# Interface mutations in a minibinder against plasmid maintenance system killer

The starting design was a 73-residue minibinder, modelled with its first helix lying against the bacterial protein plasmid maintenance system killer. All structures and outcomes described here were predicted by computation, and none was measured experimentally.

Target sequence: MIKSFKDKQAETIARGKRSRKLPHDMQRSALKKLRQLDAAATLDDLRIPPGNRLEALQGDRSGQYSIRINDQWRLCFRFEDGNAQDVEIVDYHYSEAI

Starting design: QTKYRRYSRKFRFFTLNFLDLLEDVDSWTDEDYRYARFLRKQIAKYARKAAFYRENGDDANDANDSDDDTFDQ

Here is the predicted structure of the unmutated complex.
């Protein structure tokens, strides 16, 4: 269950509202991933589907995980005891190079 | 009942994923059809497991116990 958001835009989308700051074409996919995160009982649930590309993050984000929204965007969060904290939509630079 | 709660959460998780997939049914690829079949199997599995442990408790023997959640192809 999602317990907190780090990012106001992630919270807006999770409530079923449109963000004015994020690209329109990713927001439906973001909502679907937010719903998956909210429903997950364990971290391992989020390995399904494999396209989520569940990762343990390193460096400045050590202790966080991410799942893929699309080629440009990821959902970052902390996960403990079936609860997600500090949920955030993050722009990954992979798509900028293309 | 810990097992009941665990399997009820998995049932809800796979049900949610299936309902989200259905929103785009007109645009489904061959992989989407395979994924939908997988999701339906998982939904049925965890509905049965949740019902079984609700009625019988955590110590019951479930002879039809398969926990493979792997989606492939």
């Amino acid at each position: 269950m999602i317990k907190s958001f780090k990012d106001k835009q992630a919270e807006t989308i999770a409530r079923g509202k449109r963000s004015r700051k994020l690209p329109h074409d990713m927001q439906r996919s973001a909502l679907k991933k937010l719903r998956q995160l909210d429903a997950a009982a364990t971290l391992d649930d989020l390995r399904i589907p494999p396209g989520n590309r569940l990762e343990a993050l390193q460096g400045d984000r050590s202790g966080q995980y991410s799942i893929r929204i699309n080629d440009q965007w990821r959902l970052c969060f902390r996960f403990e005891d079936g609860n997600a904290q500090d949920v955030e939509i993050v722009d990954y630079h992979y798509s900028e190079a293309i | 009942q810990t097992k009941y709660r665990r399997y009820s959460r998995k049932f809800r998780f796979f049900t949610l994923n299936f309902l989200d997939l259905l929103e785009d049914v007109d645009s489904w690829t061959d992989e989407d059809y395979r994924y939908a079949r997988f999701l339906r199997k998982q939904i049925a599995k965890y509905a049965r497991k949740a019902a079984f442990y609700r009625e019988n408790g955590d110590d019951a023997n479930d002879a039809n116990d398969s926990d493979d959640d792997t989606f492939d192809q």

At one end of the contact face of helix 1, binder Arg9 hydrogen-bonded to the backbone of target Ala40 and Gly82, and binder Lys10 formed a salt bridge with target Asp45. Binder Phe13 rested against target Gln36, Ala39, Ala40 and Asp45. Farther along, binder Leu16, Asn17, Asp20 and Glu23 met target Arg35, Gln36, Lys32 and Arg28, respectively. A nonpolar stretch of the target, comprising Ile48, Pro49 and Pro50, was covered by binder Phe14 from helix 1, Tyr35 and Phe38 from helix 2, and Phe71 from a loop.

Each trial was built on and compared with the best design up to that point, called the reference.

## Trial 1: F13Y

F13Y, in helix 1, was expected to enhance affinity greatly. Binder Tyr13 kept the ring's packing against target Gln36, Ala39, Ala40 and Asp45, reached target Leu46, and formed hydrogen bonds to the backbone of target Asp45 and Ile48. The added hydroxyl probably anchored a ring that already fitted the site. This variant became the reference.

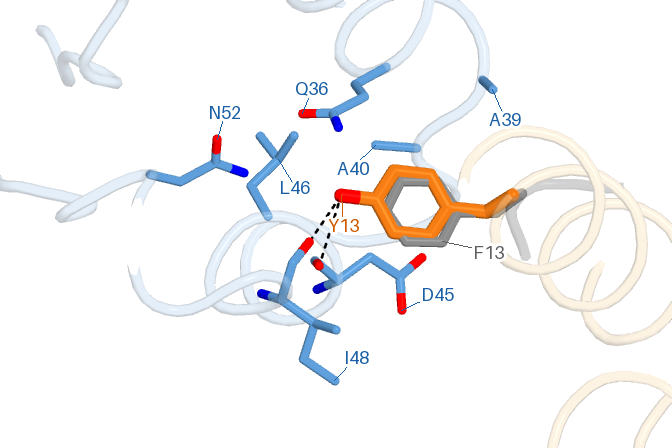
F13Y, with the old side chain in gray, the new one in orange, and target residues including Gln36, Asp45, Leu46 and Ile48 in blue. Dashes in these pictures mark polar contacts in a single prediction; the discussion ignores those that don't recur across predictions.

## Trial 2: D20L

The helix 1 mutation D20L gave a poorer predicted binder and was not kept. Binder Leu20 lay against target Lys32, as the aspartate had. Removing a negative charge beside that lysine may have been costly, but the contacts did not explain the result well: several were gained, including a salt bridge from binder Asp24 to target Arg28.

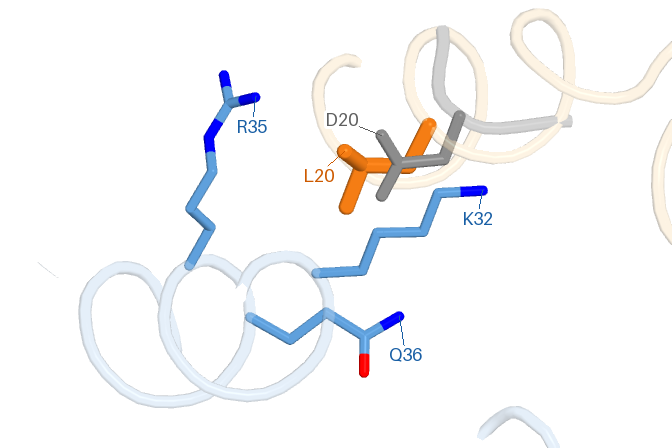
D20L beside target Lys32, Arg35 and Gln36.

## Trial 3: Y13W and F14L

Together, Y13W and F14L had a strongly negative predicted effect. In the reference, binder Tyr13 hydrogen-bonded to the target backbone and binder Phe14 covered target Ile48, whereas the variant could not be placed reliably on the target. Tryptophan may have been too bulky, or leucine a poor substitute for the neighboring ring, but the two effects could not be separated. Neither mutation was retained.

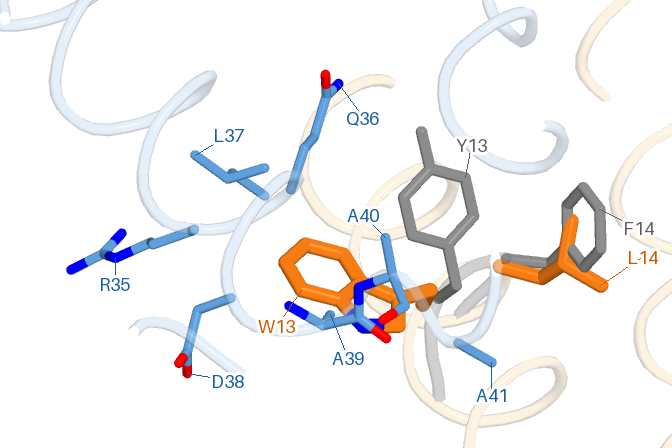
Y13W and F14L, laid onto the reference pose, near target Gln36, Ala39 and Ala40.

## Trial 4: Y13V

Y13V was expected to reduce affinity sharply, so the reference stood. No dependable binding pose emerged. The short, branched valine presumably could not span the surface from target Gln36 to Leu46 as binder Tyr13 had, and it lacked the hydroxyl for bonding to the target backbone.

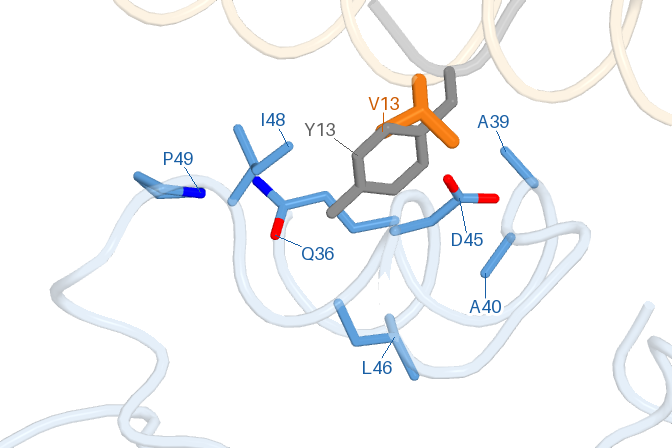
Y13V with target Gln36, Ala39, Ala40, Asp45 and Leu46.

## Trial 5: L16V

With L16V in helix 1, the design was a better predicted binder. Binder Leu16 had touched target Arg35 and Gln36, while valine touched Arg35 and Ala39. Nearby, binder Asn17 gained packing against target Gln36, and binder Asp20 gained a salt bridge with target Arg35 and a backbone hydrogen bond with target Lys32, although binder Arg9 lost its packing against target Gly82. The smaller side chain may have let the binder and target helices settle together more closely. The new reference carried Tyr13 and Val16.

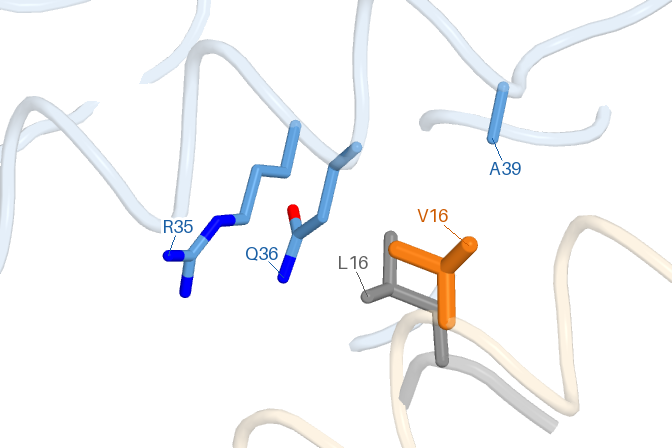
L16V next to target Arg35, Gln36 and Ala39.

## Trial 6: Y13F and D20L

The predicted effect of combining Y13F with D20L was positive. Binder Phe13 gave up the tyrosine's hydrogen bonds and its contacts with target Gln36 and Leu46, but stayed against Ala39, Ala40 and Asp45 and reached Pro49. Binder Leu20 kept the contacts with target Lys32 and replaced the salt bridge to target Arg35 with packing, plausibly against the hydrocarbon stem of that side chain.

Earlier trials had favored tyrosine at position 13 and aspartate at position 20. The reversal suggested that the mutations depended on each other or on binder Val16, and neither could be credited alone. The reference now differed from the start by L16V and D20L.

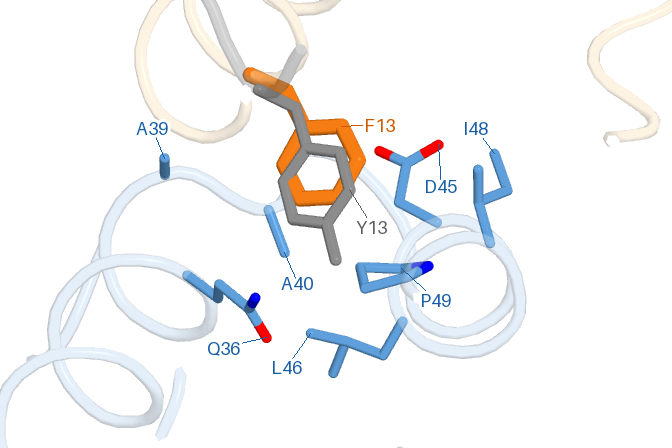
Y13F among target Ala39, Ala40, Asp45, Ile48 and Pro49.

## Trial 7: V16R and F71Y

Pairing V16R with the loop mutation F71Y produced a far poorer predicted binder, which was set aside. Binder Val16 had contacted target Arg35 and Ala39, and binder Phe71 had contacted target Pro50, but the variant's placement was uncertain. A long, positive side chain facing target Arg35 was a plausible cause, though a contribution from F71Y could not be excluded.

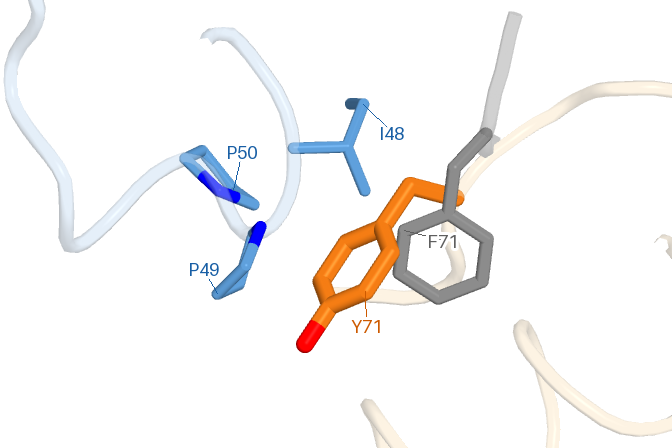
F71Y alongside target Ile48, Pro49 and Pro50.

## Trial 8: F13I and D69E

F13I and the loop mutation D69E were jointly expected to reduce affinity greatly, and neither was carried forward. The modelled complex was too uncertain to assign contacts. D69E preserved the negative charge that binder Asp69 had held near the similarly charged target Asp45, whereas F13I removed the ring lying on target Ala39, Ala40, Asp45 and Pro49. Loss of the ring seemed the likelier cause, but it was not isolated here.

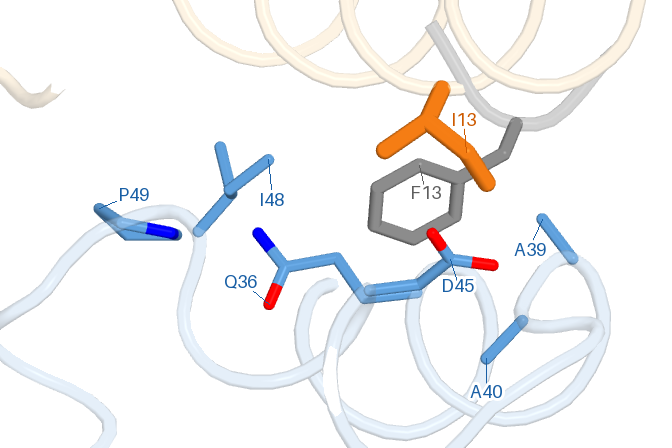
F13I with target Ala39, Ala40, Asp45 and Pro49.

## Trial 9: L20S

For L20S, the predicted effect was large and negative. Binder Ser20 only grazed target Lys32 and Arg35, against which leucine had packed. Farther away, binder Arg9 lost its hydrogen bonds to the target backbone and binder Phe13 lost contact with target Pro49. New contacts, including a salt bridge from binder Glu23 to target Arg35, did not compensate. A small, uncharged side chain here apparently altered the seating of the whole helix, and the reference kept Leu20.

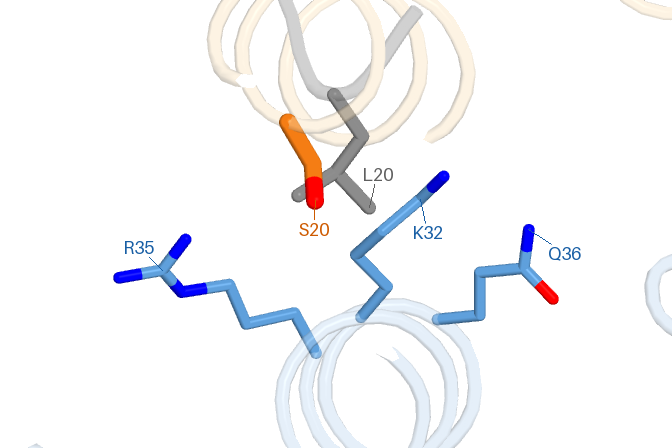
L20S facing target Lys32, Arg35 and Gln36.

## Trial 10: F13L

The F13L variant was a much poorer predicted binder and was dropped. Whereas binder Phe13 had spanned target Ala39, Ala40, Asp45 and Pro49, the leucine variant had no well-defined pose. Since leucine is also nonpolar, this single mutation suggested that the site needed the flat, broad shape of a ring as well as hydrophobicity.

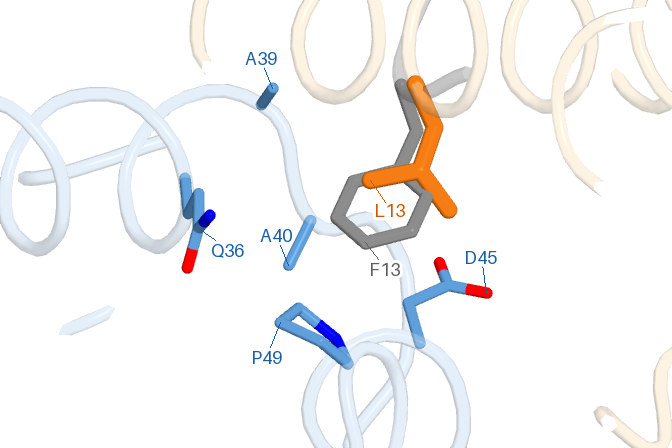
F13L near target Gln36, Ala39, Ala40, Asp45 and Pro49.

## Trial 11: F38H

F38H, in helix 2, was expected to leave affinity about the same. Binder His38 made only marginal contact with target Ile48, which phenylalanine had covered, while binder Glu23 gained a salt bridge with target Arg35. Either the original packing contributed little or the new charge pair offset its loss. The reference was unchanged.

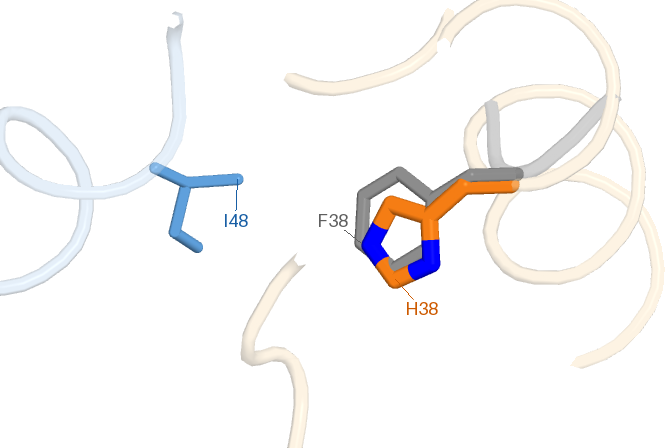
F38H beside target Ile48.

## Trial 12: N17T

N17T, in helix 1, had a negative predicted effect and was not adopted. Binder Thr17 hydrogen-bonded to target Gln36, as asparagine had. Elsewhere, binder Phe13 traded contact with target Pro49 for Gln36, and binder Tyr35 shifted from target Pro50 to Ile48 and Pro49. The branched threonine may have nudged the binder into a less favorable position, although the contacts showed no clear cause.

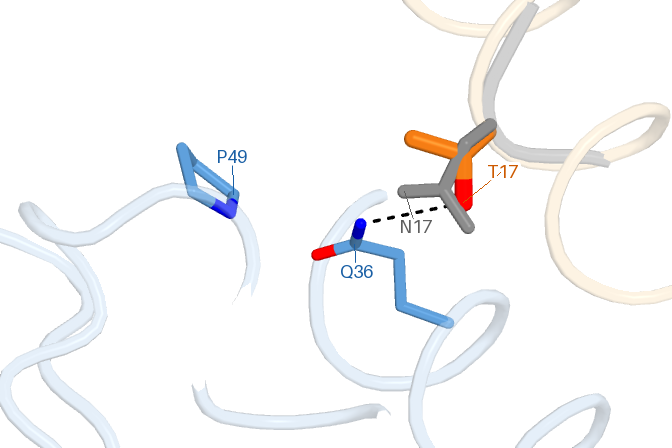
N17T with target Gln36 and Pro49.

## Trial 13: L20A and Y35E

Introducing L20A with the helix 2 mutation Y35E was expected to reduce affinity severely. No reliable arrangement of the complex was obtained, and the reference stood. Alanine probably fell short of target Lys32 and Arg35, which binder Leu20 had reached, while glutamate put a charge where binder Tyr35 had met the nonpolar target Pro50. Either or both could have been responsible.

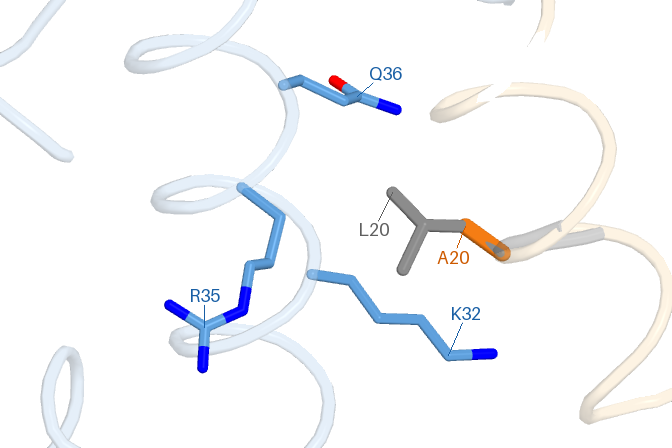
L20A, laid onto the reference pose, with target Lys32, Arg35 and Gln36.

## Trial 14: F13V

F13V yielded a far poorer predicted binder and was discarded. Binder Val13 still touched target Ala40 and Asp45 but no longer reached Ala39 or Pro49. Binder Arg9 also lost its hydrogen bonds to the target backbone, and binder Val16 lost contact with target Arg35. The ring at position 13 thus appeared to support contacts on both sides of it along the helix.

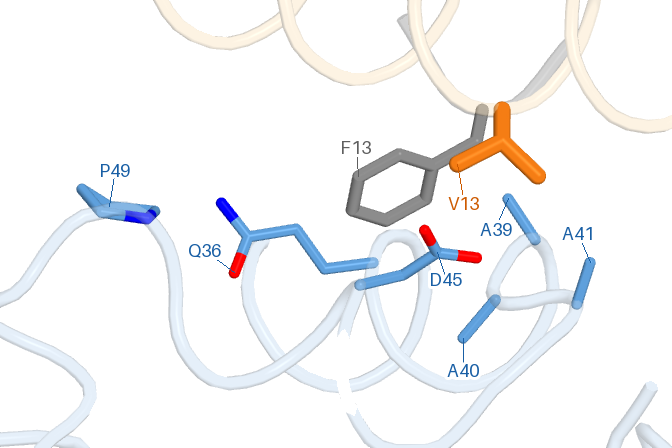
F13V among target Ala39, Ala40, Ala41, Asp45 and Pro49.

## Trial 15: R9K

The predicted effect of R9K, in helix 1, was roughly neutral. Binder Lys9 stayed against target Ala41 but lacked the arginine's hydrogen bonds to the backbone of target Ala40 and Gly82. Those bonds therefore seemed dispensable, and their loss with L20S and F13V was more likely a sign of altered seating than the cause of those outcomes. The reference retained Arg9.

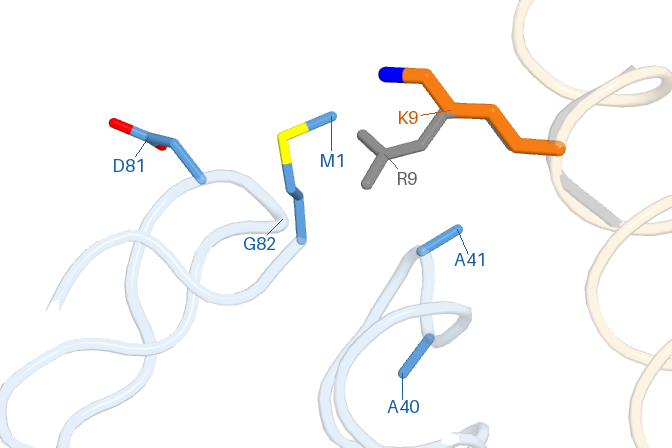
R9K near target Ala40, Ala41, Asp81 and Gly82.

## Trial 16: D24N and Y35V

The variant carrying D24N in helix 1 and Y35V in helix 2 was a much poorer predicted binder. Binder Asp24 had formed salt bridges with target Arg28 and Lys32, but neutral asparagine only brushed Lys32. Binder Tyr35 had rested on target Pro50, but valine scarcely reached it or Ile48. Binder Phe14 also lost contact with target Ile48, although binder Phe71 gained it. Both charge pairing and packing were weakened, so neither mutation could be blamed alone, and neither was kept.

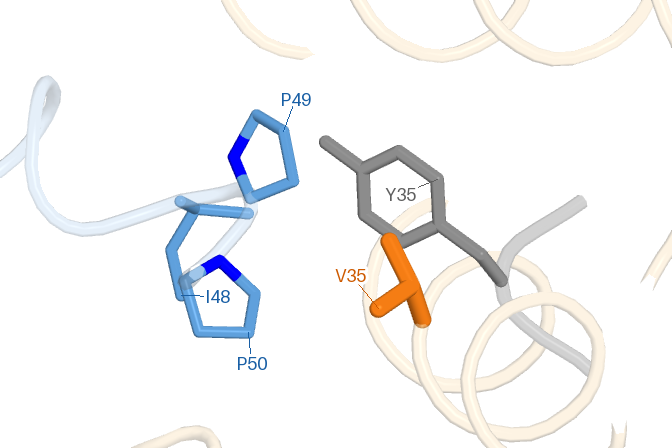
Y35V alongside target Ile48, Pro49 and Pro50.

## Trial 17: K10Y

K10Y, in helix 1, was expected to reduce affinity by a large margin, leaving the reference in place. Binder Lys10 had both packed against target Asp45 and formed a salt bridge with it, whereas the variant could not be positioned with confidence. The lost charge pair, the bulk of the ring, or both probably accounted for the result.

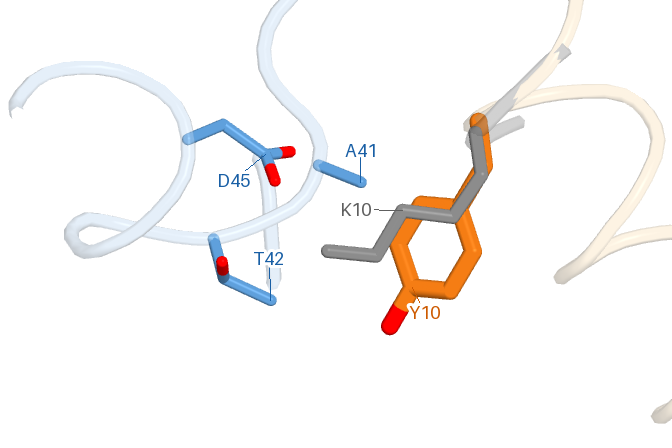
K10Y next to target Ala41, Thr42 and Asp45.

## The design carrying L16V and D20L

The best design overall came from trial 6. It was a far better predicted binder than the start, and its interface was modelled with confidence. Because position 13 had returned to phenylalanine, its only net mutations were L16V and D20L.

Final design: QTKYRRYSRKFRFFTVNFLLLLEDVDSWTDEDYRYARFLRKQIAKYARKAAFYRENGDDANDANDSDDDTFDQ

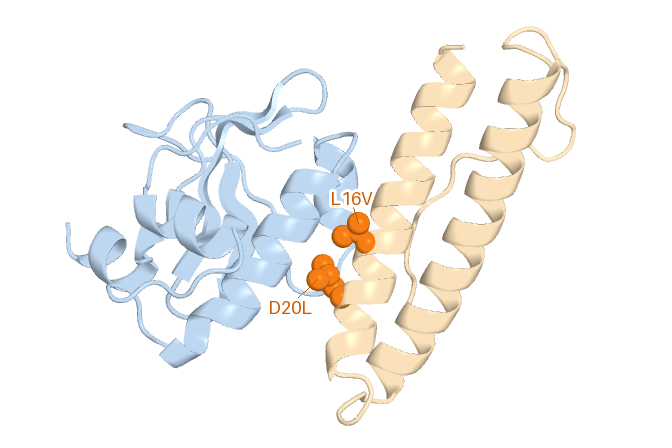
The whole final complex, with the target in pale blue, the binder in pale orange, and the side chains that differ from the start as orange spheres.

## What the predictions favored against this target

The predictions favored a binder helix centered on phenylalanine or tyrosine at position 13, lying over target Ala39, Ala40 and Asp45. Leucine and valine there were strongly disfavored, as were the double mutants containing isoleucine or tryptophan. Nearby, lysine at binder position 10, paired with target Asp45, was much preferred to tyrosine.

Along the target helix bearing Lys32, Arg35 and Gln36, the predictions favored a compact valine over leucine at binder position 16 and asparagine over threonine at position 17. Binder position 20 appeared to need a side chain that engaged the target's basic residues, through either charge or packing. Leucine was favored there in the design with Phe13 and Val16, but not in the one with Tyr13 and Leu16, and serine was strongly disfavored.

Paired mutations gave less certain grounds for keeping binder Asp24 opposite target Arg28 and Lys32, keeping a ring at binder position 35 over target Pro50, and avoiding arginine at binder position 16 or alanine at position 20. Binder positions 9 and 38 accepted lysine and histidine, respectively, with little change in predicted affinity.